Minibinder design against a Bacillales group II intron maturase domain

Target, a group II intron maturase-specific domain-containing protein from Bacillales, possibly a single domain of it: MESITNFIEKKLKLKVNKEKSAIDRPWKRKFLGFSFTSHKENPKIRIAKGSIKRFKQRIRELTSRRKSMNMEDRIRKLNRYLVGWLGYYQLTETPSIFKKLDGWIRRRLRMIRWKEWKKVKTKFKNLVKHGIKKGKAWEWANTRKSYWRTASSPILHRALGDQYWSDQGLKSLANRYQTKRWT

Starting binder, 71 residues: MSIREQLDAIIRAADRGDRMQAKRLILKFMMYNPQISDEEMLRRLAAQAGNDPEKVALLRELIEEVIRLLQ

Backbone model:
């Protein structure tokens, strides 16, 4: 059991932080969204795990399969959120997360598109339209794999690739970070 | 890293025109030293930069930009 002294010191640190409310401005509370890498001599600014979790929760809401929202409206709402979120995190020094999140978002959108096509014949026609050979298109149109597994398949990556989503107007966190397009 | 070293790093980044790195170092300073206000940070930066009016103006602008991003 920890000593009473350690317990009191912990409570005093928490109380002192509260009593510094003159410095507890909205920007100070936002610091909880950042953390440091474990680099001993030169830690880098990274997005805190809790912030990533909240980001993913918000994206799930925007890519929910609930009562219909057409893909154009969905992408417009996604873009608004992505731009604002990246603007807040633009000073991040560990940008590999942005490429990961971009891929995850595209996978969710492929899942949505796959569900929207509903019927095997519609799925087949759309896969062929997107350049998939008829044999493979028919095979995957009949898949019994889950929407989530199908969304990561080589076939759906080829049919609904990064260029497809860019053409649909989806903004890329990684690309905007690299080109410093915060707005 | 000491407060002096943190402030020197900010000044060096600003001096070489690396505005993005300067803002990152400002944010790191705020994360390391939450008890130090923006005004106190600027005062210390100004002193370590020799109170050069042009450097002070740039450092203030950079601090204000970081604050604006976090709102």
């Amino acid at each position: 059991m920890e000593s009473i002294t350690n317990f009191i010191e912990k409570k005093l640190k928490l109380k002192v932080n509260k009593e510094k409310s003159a410095i507890d401005r909205p920007w100070k509370r936002k610091f909880l969204g950042f953390s440091f890498t474990s680099h001993k001599e030169n830690p880098k600014i990274r997005i805190a795990k809790g912030s990533i979790k909240r980001f993913k929760q918000r994206i799930r809401e925007l890519t929910s399969r609930r009562k219909s929202m057409n893909m154009e409206d969905r992408i417009r709402k996604l873009n608004r959120y992505l731009v604002g979120w990246l603007g807040y995190y633009q000073l991040t020094e560990t940008p590999s997360i942005f490429k990961k999140l971009d891929g995850w978002i595209r996978r969710r959108l492929r899942m949505i598109r796959w569900k929207e096509w509903k019927k095997v014949k519609t799925k087949f026609k759309n896969l062929v339209k997107h350049g998939i050979k008829k044999g493979k298109a028919w095979e995957w149109a009949n898949t019994r794999k889950s929407y989530w597994r199908t969304a990561s398949s080589p076939i759906l990556h080829r049919a609904l690739g990064d260029q497809y989503w860019s053409d649909q107007g989806l903004k890329s966190l990684a690309n905007r970070y690299q080109t410093k397009r915060w707005t | 890293m000491s407060i002096r070293e943190q402030l020197d790093a900010i000044i060096r980044a600003a001096d070489r025109g690396d505005r993005m790195q300067a803002k990152r170092l400002i944010l790191k300073f705020m994360m390391y030293n939450p008890q130090i206000s923006d005004e106190e940070m600027l005062r210390r930066l100004a002193a370590q930069a020799g109170n050069d009016p042009e450097k002070v103006a740039l450092l203030r602008e950079l601090i204000e930009e970081v604050i604006r991003l976090l709102q």

The target site combines a hydrophobic surface (Phe31, Phe34, Phe36, Ile45), a stretch from Gly87 to Glu93 that includes Tyr88, Gln90 and Leu91, and a helix bearing Tyr177, Lys180 and Arg181. The binder faces it with helix 2 and the end of helix 4. All structures and binding outcomes here come from a prediction model, and none is measured. Each variant is compared with the parent sequence, meaning the best design up to that point.

Variant 1. For L27E, predicted binding to the target is far lower. Binder Leu27, on helix 2, sits among target Phe31, Phe34, Ile45 and Leu91. With glutamate there, the model finds no reliable way to place the binder. A carboxylate would probably have to shed its water in this nonpolar pocket with no charged partner to compensate. The edit is dropped.

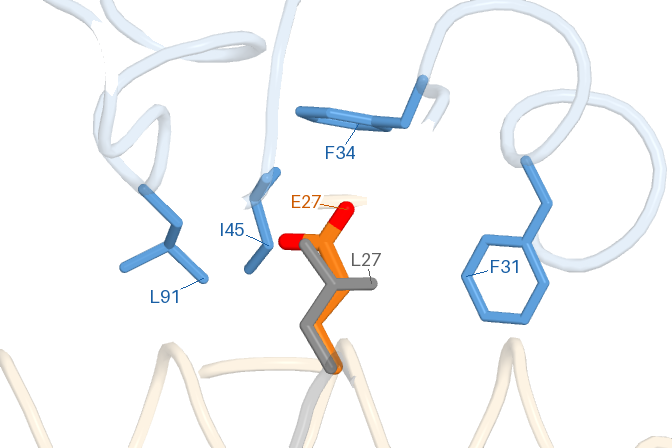
L27E overlaid on the parent pose, with the old side chain gray, the new one orange, and target Phe31, Phe34, Ile45 and Leu91 blue. These views use one predicted model apiece and draw its polar contacts as dashes; the description keeps to bonds found in a majority of the models.

Variant 2. Provided R24M is present, the binder's hold on the target is expected to loosen. Binder Arg24, on helix 2, lies against target Ile45, Leu91 and Glu93, and hydrogen bonds to Tyr177 and the backbone of Leu91 and Thr92. Methionine keeps only the contact with Glu93. The binder shifts, its Asp18 pairing with target Arg181 and its Met20 reaching Lys180 and Arg181, but these gains apparently cannot replace what arginine provides. Arg24 stays.

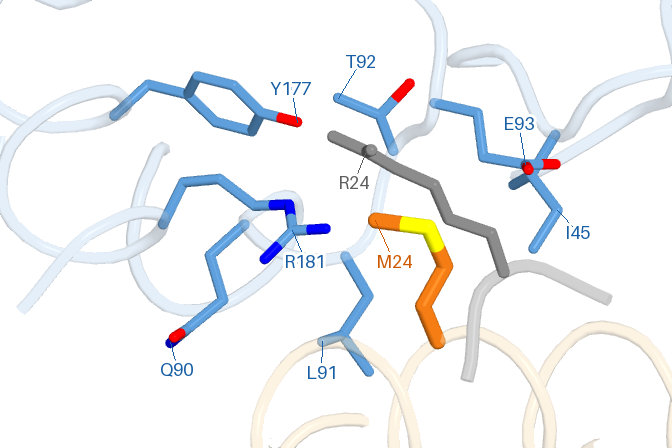
R24M with target Leu91, Thr92, Glu93 and Tyr177.

Variant 3. Introduced into the binder, L27V gives a predicted affinity that is severely compromised. Of the pocket around leucine, valine touches only target Ile45. As the binder moves, its Lys23 leaves target Leu91 and its Met31 leaves Phe34 and Ser35. Valine is nonpolar but a carbon shorter, which suggests that the pocket demands reach as well as hydrophobicity. Leu27 stays.

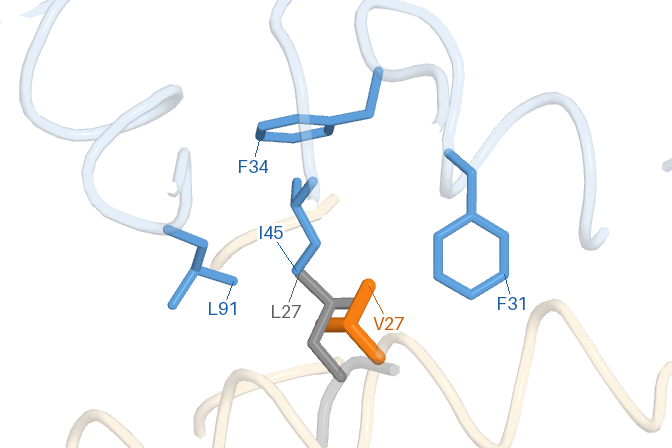
L27V with target Phe31, Phe34, Ile45 and Leu91.

Variant 4. The model places V66A far below the parent sequence. Binder Val66, on helix 4, only grazes target Leu91, and alanine makes no consistent contact. The binder resettles, gaining contacts from Arg24 to the backbone of target Gln90 and from Gln71 to target Lys30. However, its Lys23 loses Leu91 and its Leu27 loses Phe34 and Ile45. Valine may matter chiefly by supporting the binder's helices in their binding arrangement, and it is kept.

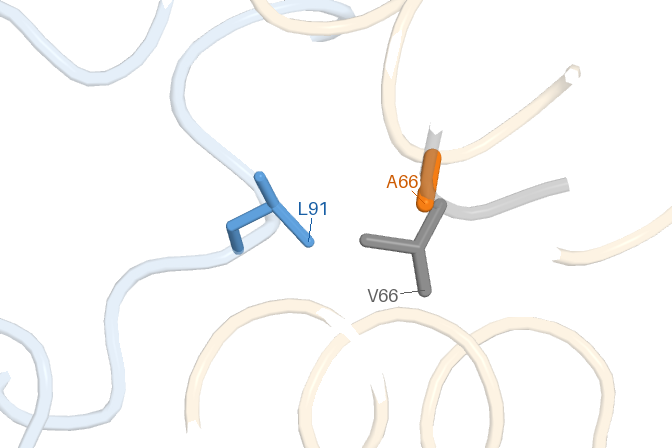
V66A with target Leu91.

Variant 5. Predicted binding, given Q71Y, drops. Neither glutamine nor tyrosine at the binder's C-terminus has a lasting contact with the target. The pose changes, but the contacts do not explain the loss. Gln71 stays.

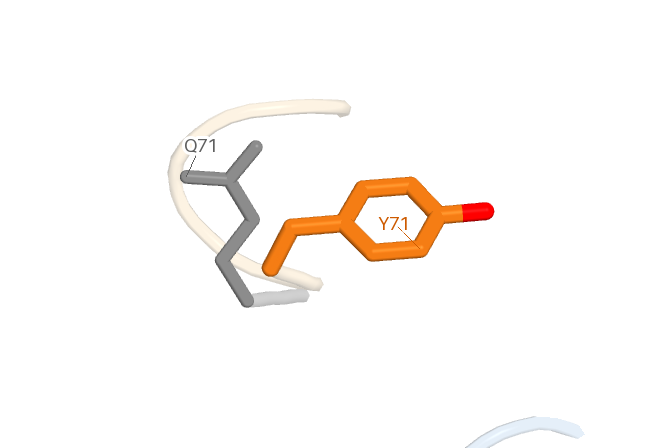
Q71Y, with the old binder overlaid on the new pose and no target residue near enough to draw.

Variant 6. The predicted affinity for L69E is badly compromised. Binder Leu69, near the end of helix 4, rests on target Gln90 and Leu91. In a shifted pose, glutamate hydrogen bonds to Gln90 but gives up that packing. The polar bond seems a poor exchange for nonpolar cover over Leu91, and the edit is discarded.

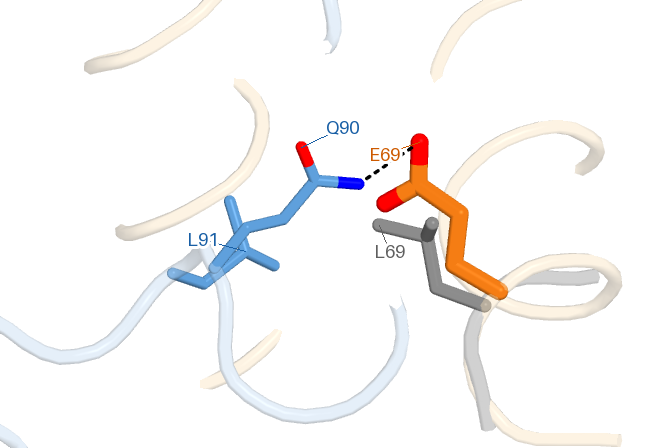
L69E with target Gln90 and Leu91, the old binder overlaid on the new pose.

Variant 7. For R24P, modelled binding is lower. Proline still touches target Leu91 and Glu93, and the repositioned binder brings its Met20 against target Arg181, but arginine's hydrogen bonds are all gone. Proline can also distort a helix, although the missing bonds, a defect shared with methionine, may be explanation enough. The parent sequence is unchanged.

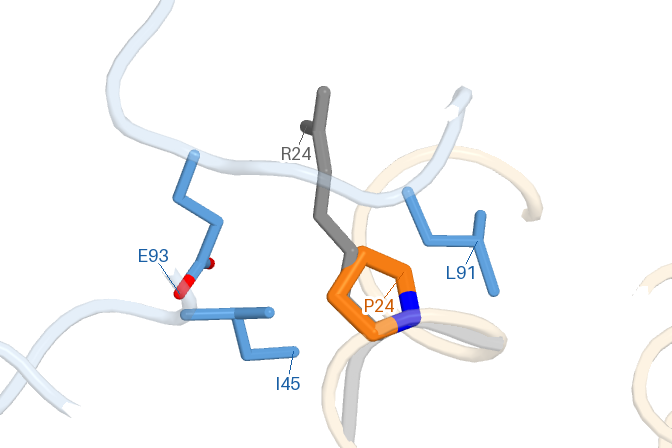
R24P with target Ile45, Leu91 and Glu93, the old binder overlaid on the new pose.

Variant 8. With L69R present, the binder's hold is predicted to loosen greatly. Arginine packs against target Tyr88 and Gln90 and hydrogen bonds to Gln90 and the Gly87 backbone. It loses leucine's contact with Leu91, however, and the accompanying shift takes binder Leu27 off target Phe31. Both charges fare badly at position 69 despite new hydrogen bonds, which points to a preference for a nonpolar side chain. The edit is dropped.

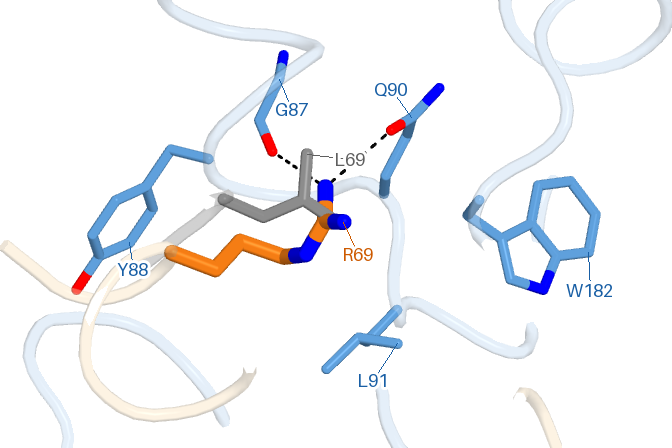
L69R with target Gly87, Tyr88, Gln90 and Leu91.

Variant 9. Introducing L27M gives a much weaker predicted affinity. Methionine retains target Phe31, Phe34 and Ile45 but misses Leu91. The binder shifts so that its Leu69 gains target Tyr88, while its Met31 loses Phe34 and Ser35 and its Tyr32 loses Phe36. Taken with the valine result, this suggests that the pocket favors leucine's particular length and branching over another nonpolar shape. Leu27 stays.

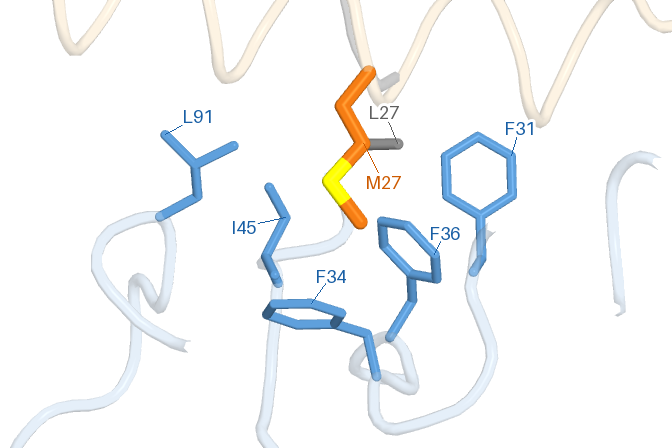
L27M with target Phe31, Phe34, Ile45 and Leu91, the old binder overlaid on the new pose.

Variant 10. The prediction puts L69I above the parent sequence. In an adjusted pose, isoleucine keeps leucine's contacts with target Gln90 and Leu91 and adds Tyr88. Arginine also reaches Tyr88, so that contact alone is unlikely to be the reason. More probably, branching closer to the backbone lets an uncharged side chain cover Tyr88 and Leu91 together. L69I is carried into the parent sequence.

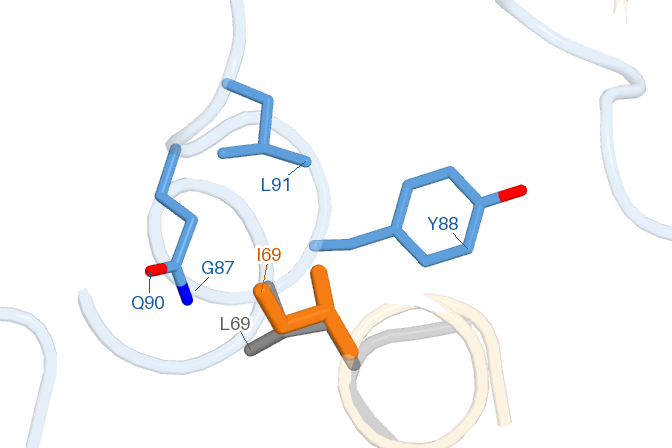
L69I with target Tyr88, Gln90 and Leu91.

Variant 11. Given Y32Q, computed binding stays about level. Binder Tyr32, on helix 2, leans on target Phe36, and glutamine does the same despite a change of pose. This contact does not appear to need an aromatic ring. With no clear gain, Tyr32 is retained.

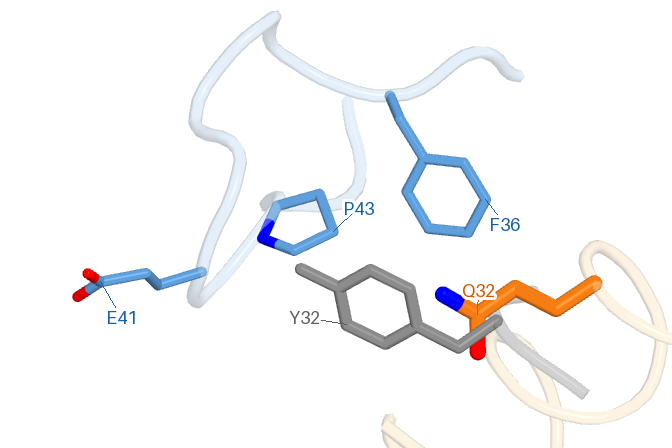
Y32Q with target Phe36, Glu41 and Pro43.

Variant 12. For R24K, the expected affinity is compromised. In a shifted pose, lysine preserves the positive charge, the contact with target Leu91 and the hydrogen bond to Tyr177, but not the bonds to the Leu91 and Thr92 backbone. Methionine and proline lack these too. The likely requirement is arginine's guanidinium group, which can donate hydrogen bonds in several directions at once. Arg24 stays.

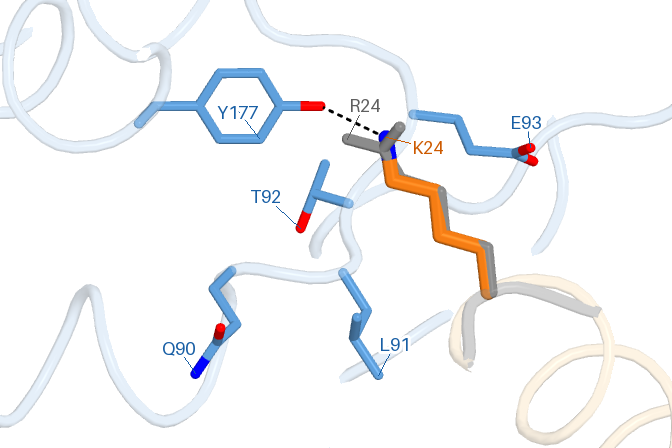
R24K with target Leu91, Thr92, Glu93 and Tyr177, the old binder overlaid on the new pose.

Variant 13. For M20F, predicted binding is higher. Binder Met20, on helix 2, touches target Trp182, whereas phenylalanine lies against Leu91, Tyr177, Lys180 and Arg181. A broad ring plausibly suits both the tyrosine and the long hydrocarbon stems of the basic residues. As the pose changes, binder Asp18 forms a salt bridge with target Arg181 and binder Lys28 packs against Glu93. Binder Arg24 loses Ile45 and approaches the like-charged Arg181, and binder Val66 leaves Leu91. M20F joins L69I in the parent sequence.

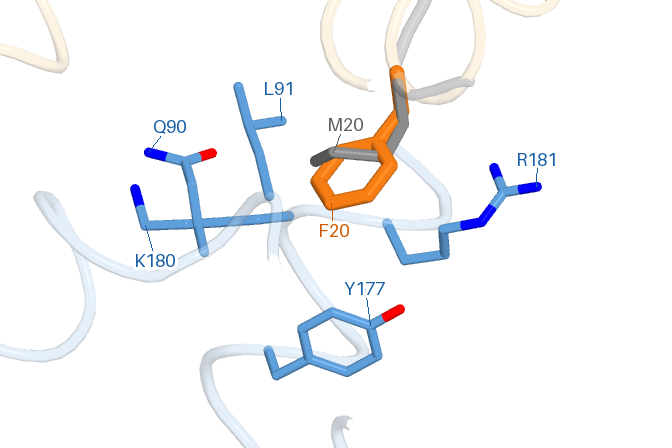
M20F with target Leu91, Tyr177, Lys180 and Arg181, the old binder overlaid on the new pose.

Variant 14. Provided F20I is present, the modelled hold loosens. Isoleucine only brushes target Leu91, Lys180 and Thr183, and has lost the ring's contacts with Tyr177 and Arg181. Binder Arg24 regains target Ile45, but the Asp18 salt bridge disappears, as does the packing of binder Lys28 on Glu93 and of binder Met31 on Ile45. A smaller aliphatic group seems unable to span this surface. Phe20 stays.

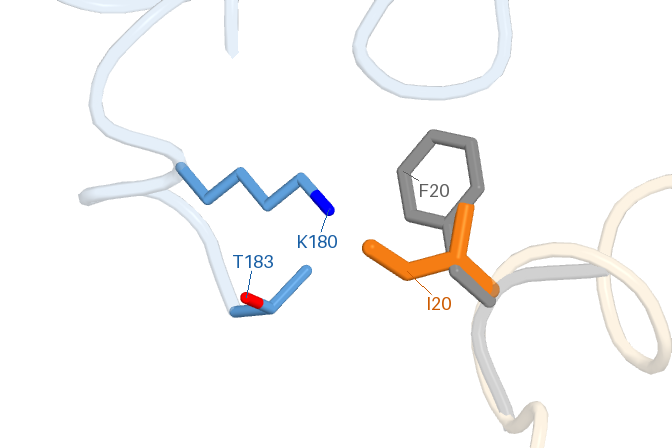
F20I with target Lys180 and Thr183, the old binder overlaid on the new pose.

Variant 15. Introduced into helix 2, K28R gives a predicted affinity that is roughly conserved. Binder Lys28 packs against target Phe36, Ile45 and Glu93, hydrogen bonds to the Pro43 backbone and forms a salt bridge with Glu93. Arginine keeps the Ile45 contact and the salt bridge. In the altered pose, binder Tyr32 takes over the bond to Pro43 and binder Val66 returns to Leu91, while Arg24 loses its bonds to the target backbone. Gains and losses seem to cancel, and Lys28 is kept.

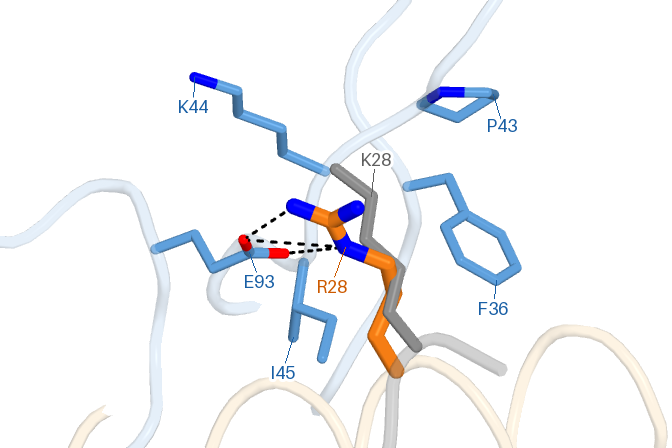
K28R with target Phe36, Pro43, Ile45 and Glu93.

Variant 16. The model places I67L about level with the parent sequence. Neither side chain at this helix 4 position engages the target consistently. Although the pose moves, a conservative exchange away from the contact surface appears to be tolerated. Ile67 stays.

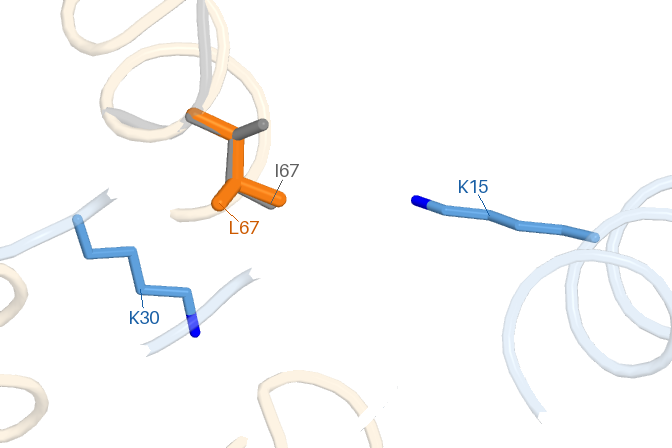
I67L with target Lys15 and Lys30, the old binder overlaid on the new pose.

Variant 17. Predicted binding, given Y32Q in the parent sequence that now carries Phe20, again stays about level. Here binder Tyr32 touches target Phe36 and Pro43, and its backbone hydrogen bonds to target Arg29. Glutamine keeps only Phe36, and the shift costs binder Arg24 its packing on Leu91. The lost contacts apparently contribute little on balance. The edit is not adopted.

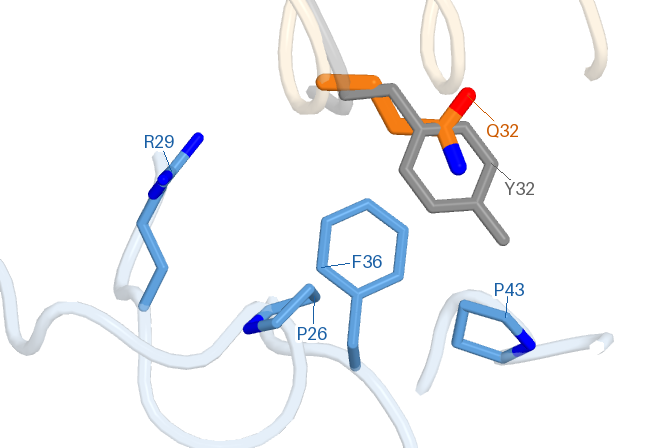
Y32Q with target Arg29, Phe36 and Pro43.

The best design is variant 13, which carries L69I and M20F. Its interface is modelled with confidence, and it is predicted to bind far better than the starting binder.

Final sequence: MSIREQLDAIIRAADRGDRFQAKRLILKFMMYNPQISDEEMLRRLAAQAGNDPEKVALLRELIEEVIRILQ

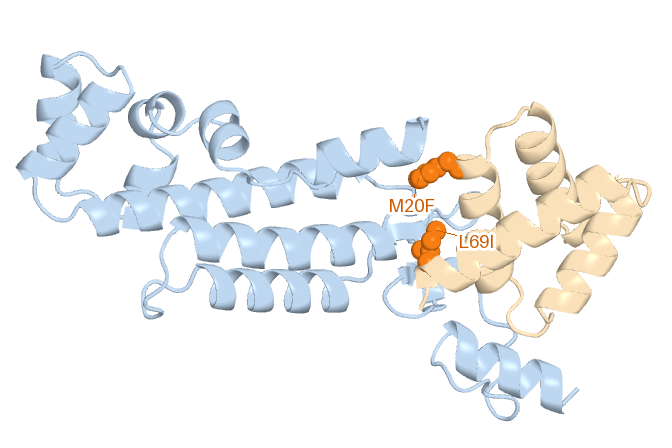
The final complex, with the target pale blue, the binder pale orange, and side chains that differ from the start shown as orange spheres.

Against this target, the predictions favor a binder that surrounds target Leu91 with well-fitted side chains. Binder position 27 prefers leucine, set against target Phe34, Ile45 and Leu91, with binder Met31 covering the neighboring phenylalanines. Position 24 prefers arginine, which can bond to Tyr177 and the Leu91 and Thr92 backbone together. Position 20 does best with an aromatic ring across Leu91, Tyr177, Lys180 and Arg181, and position 69 with isoleucine across Tyr88, Gln90 and Leu91. Position 28 accepts lysine or arginine opposite target Glu93, while positions 32 and 67 tolerate the substitutions tried.

The predictions argue against glutamate or a differently shaped nonpolar residue at binder position 27, either charge at 69, and trading away Arg24, even for lysine. They also discourage shrinking Phe20 to isoleucine, trimming Val66 to alanine and putting tyrosine at 71, although positions 66 and 71 have little or no direct contact with the target.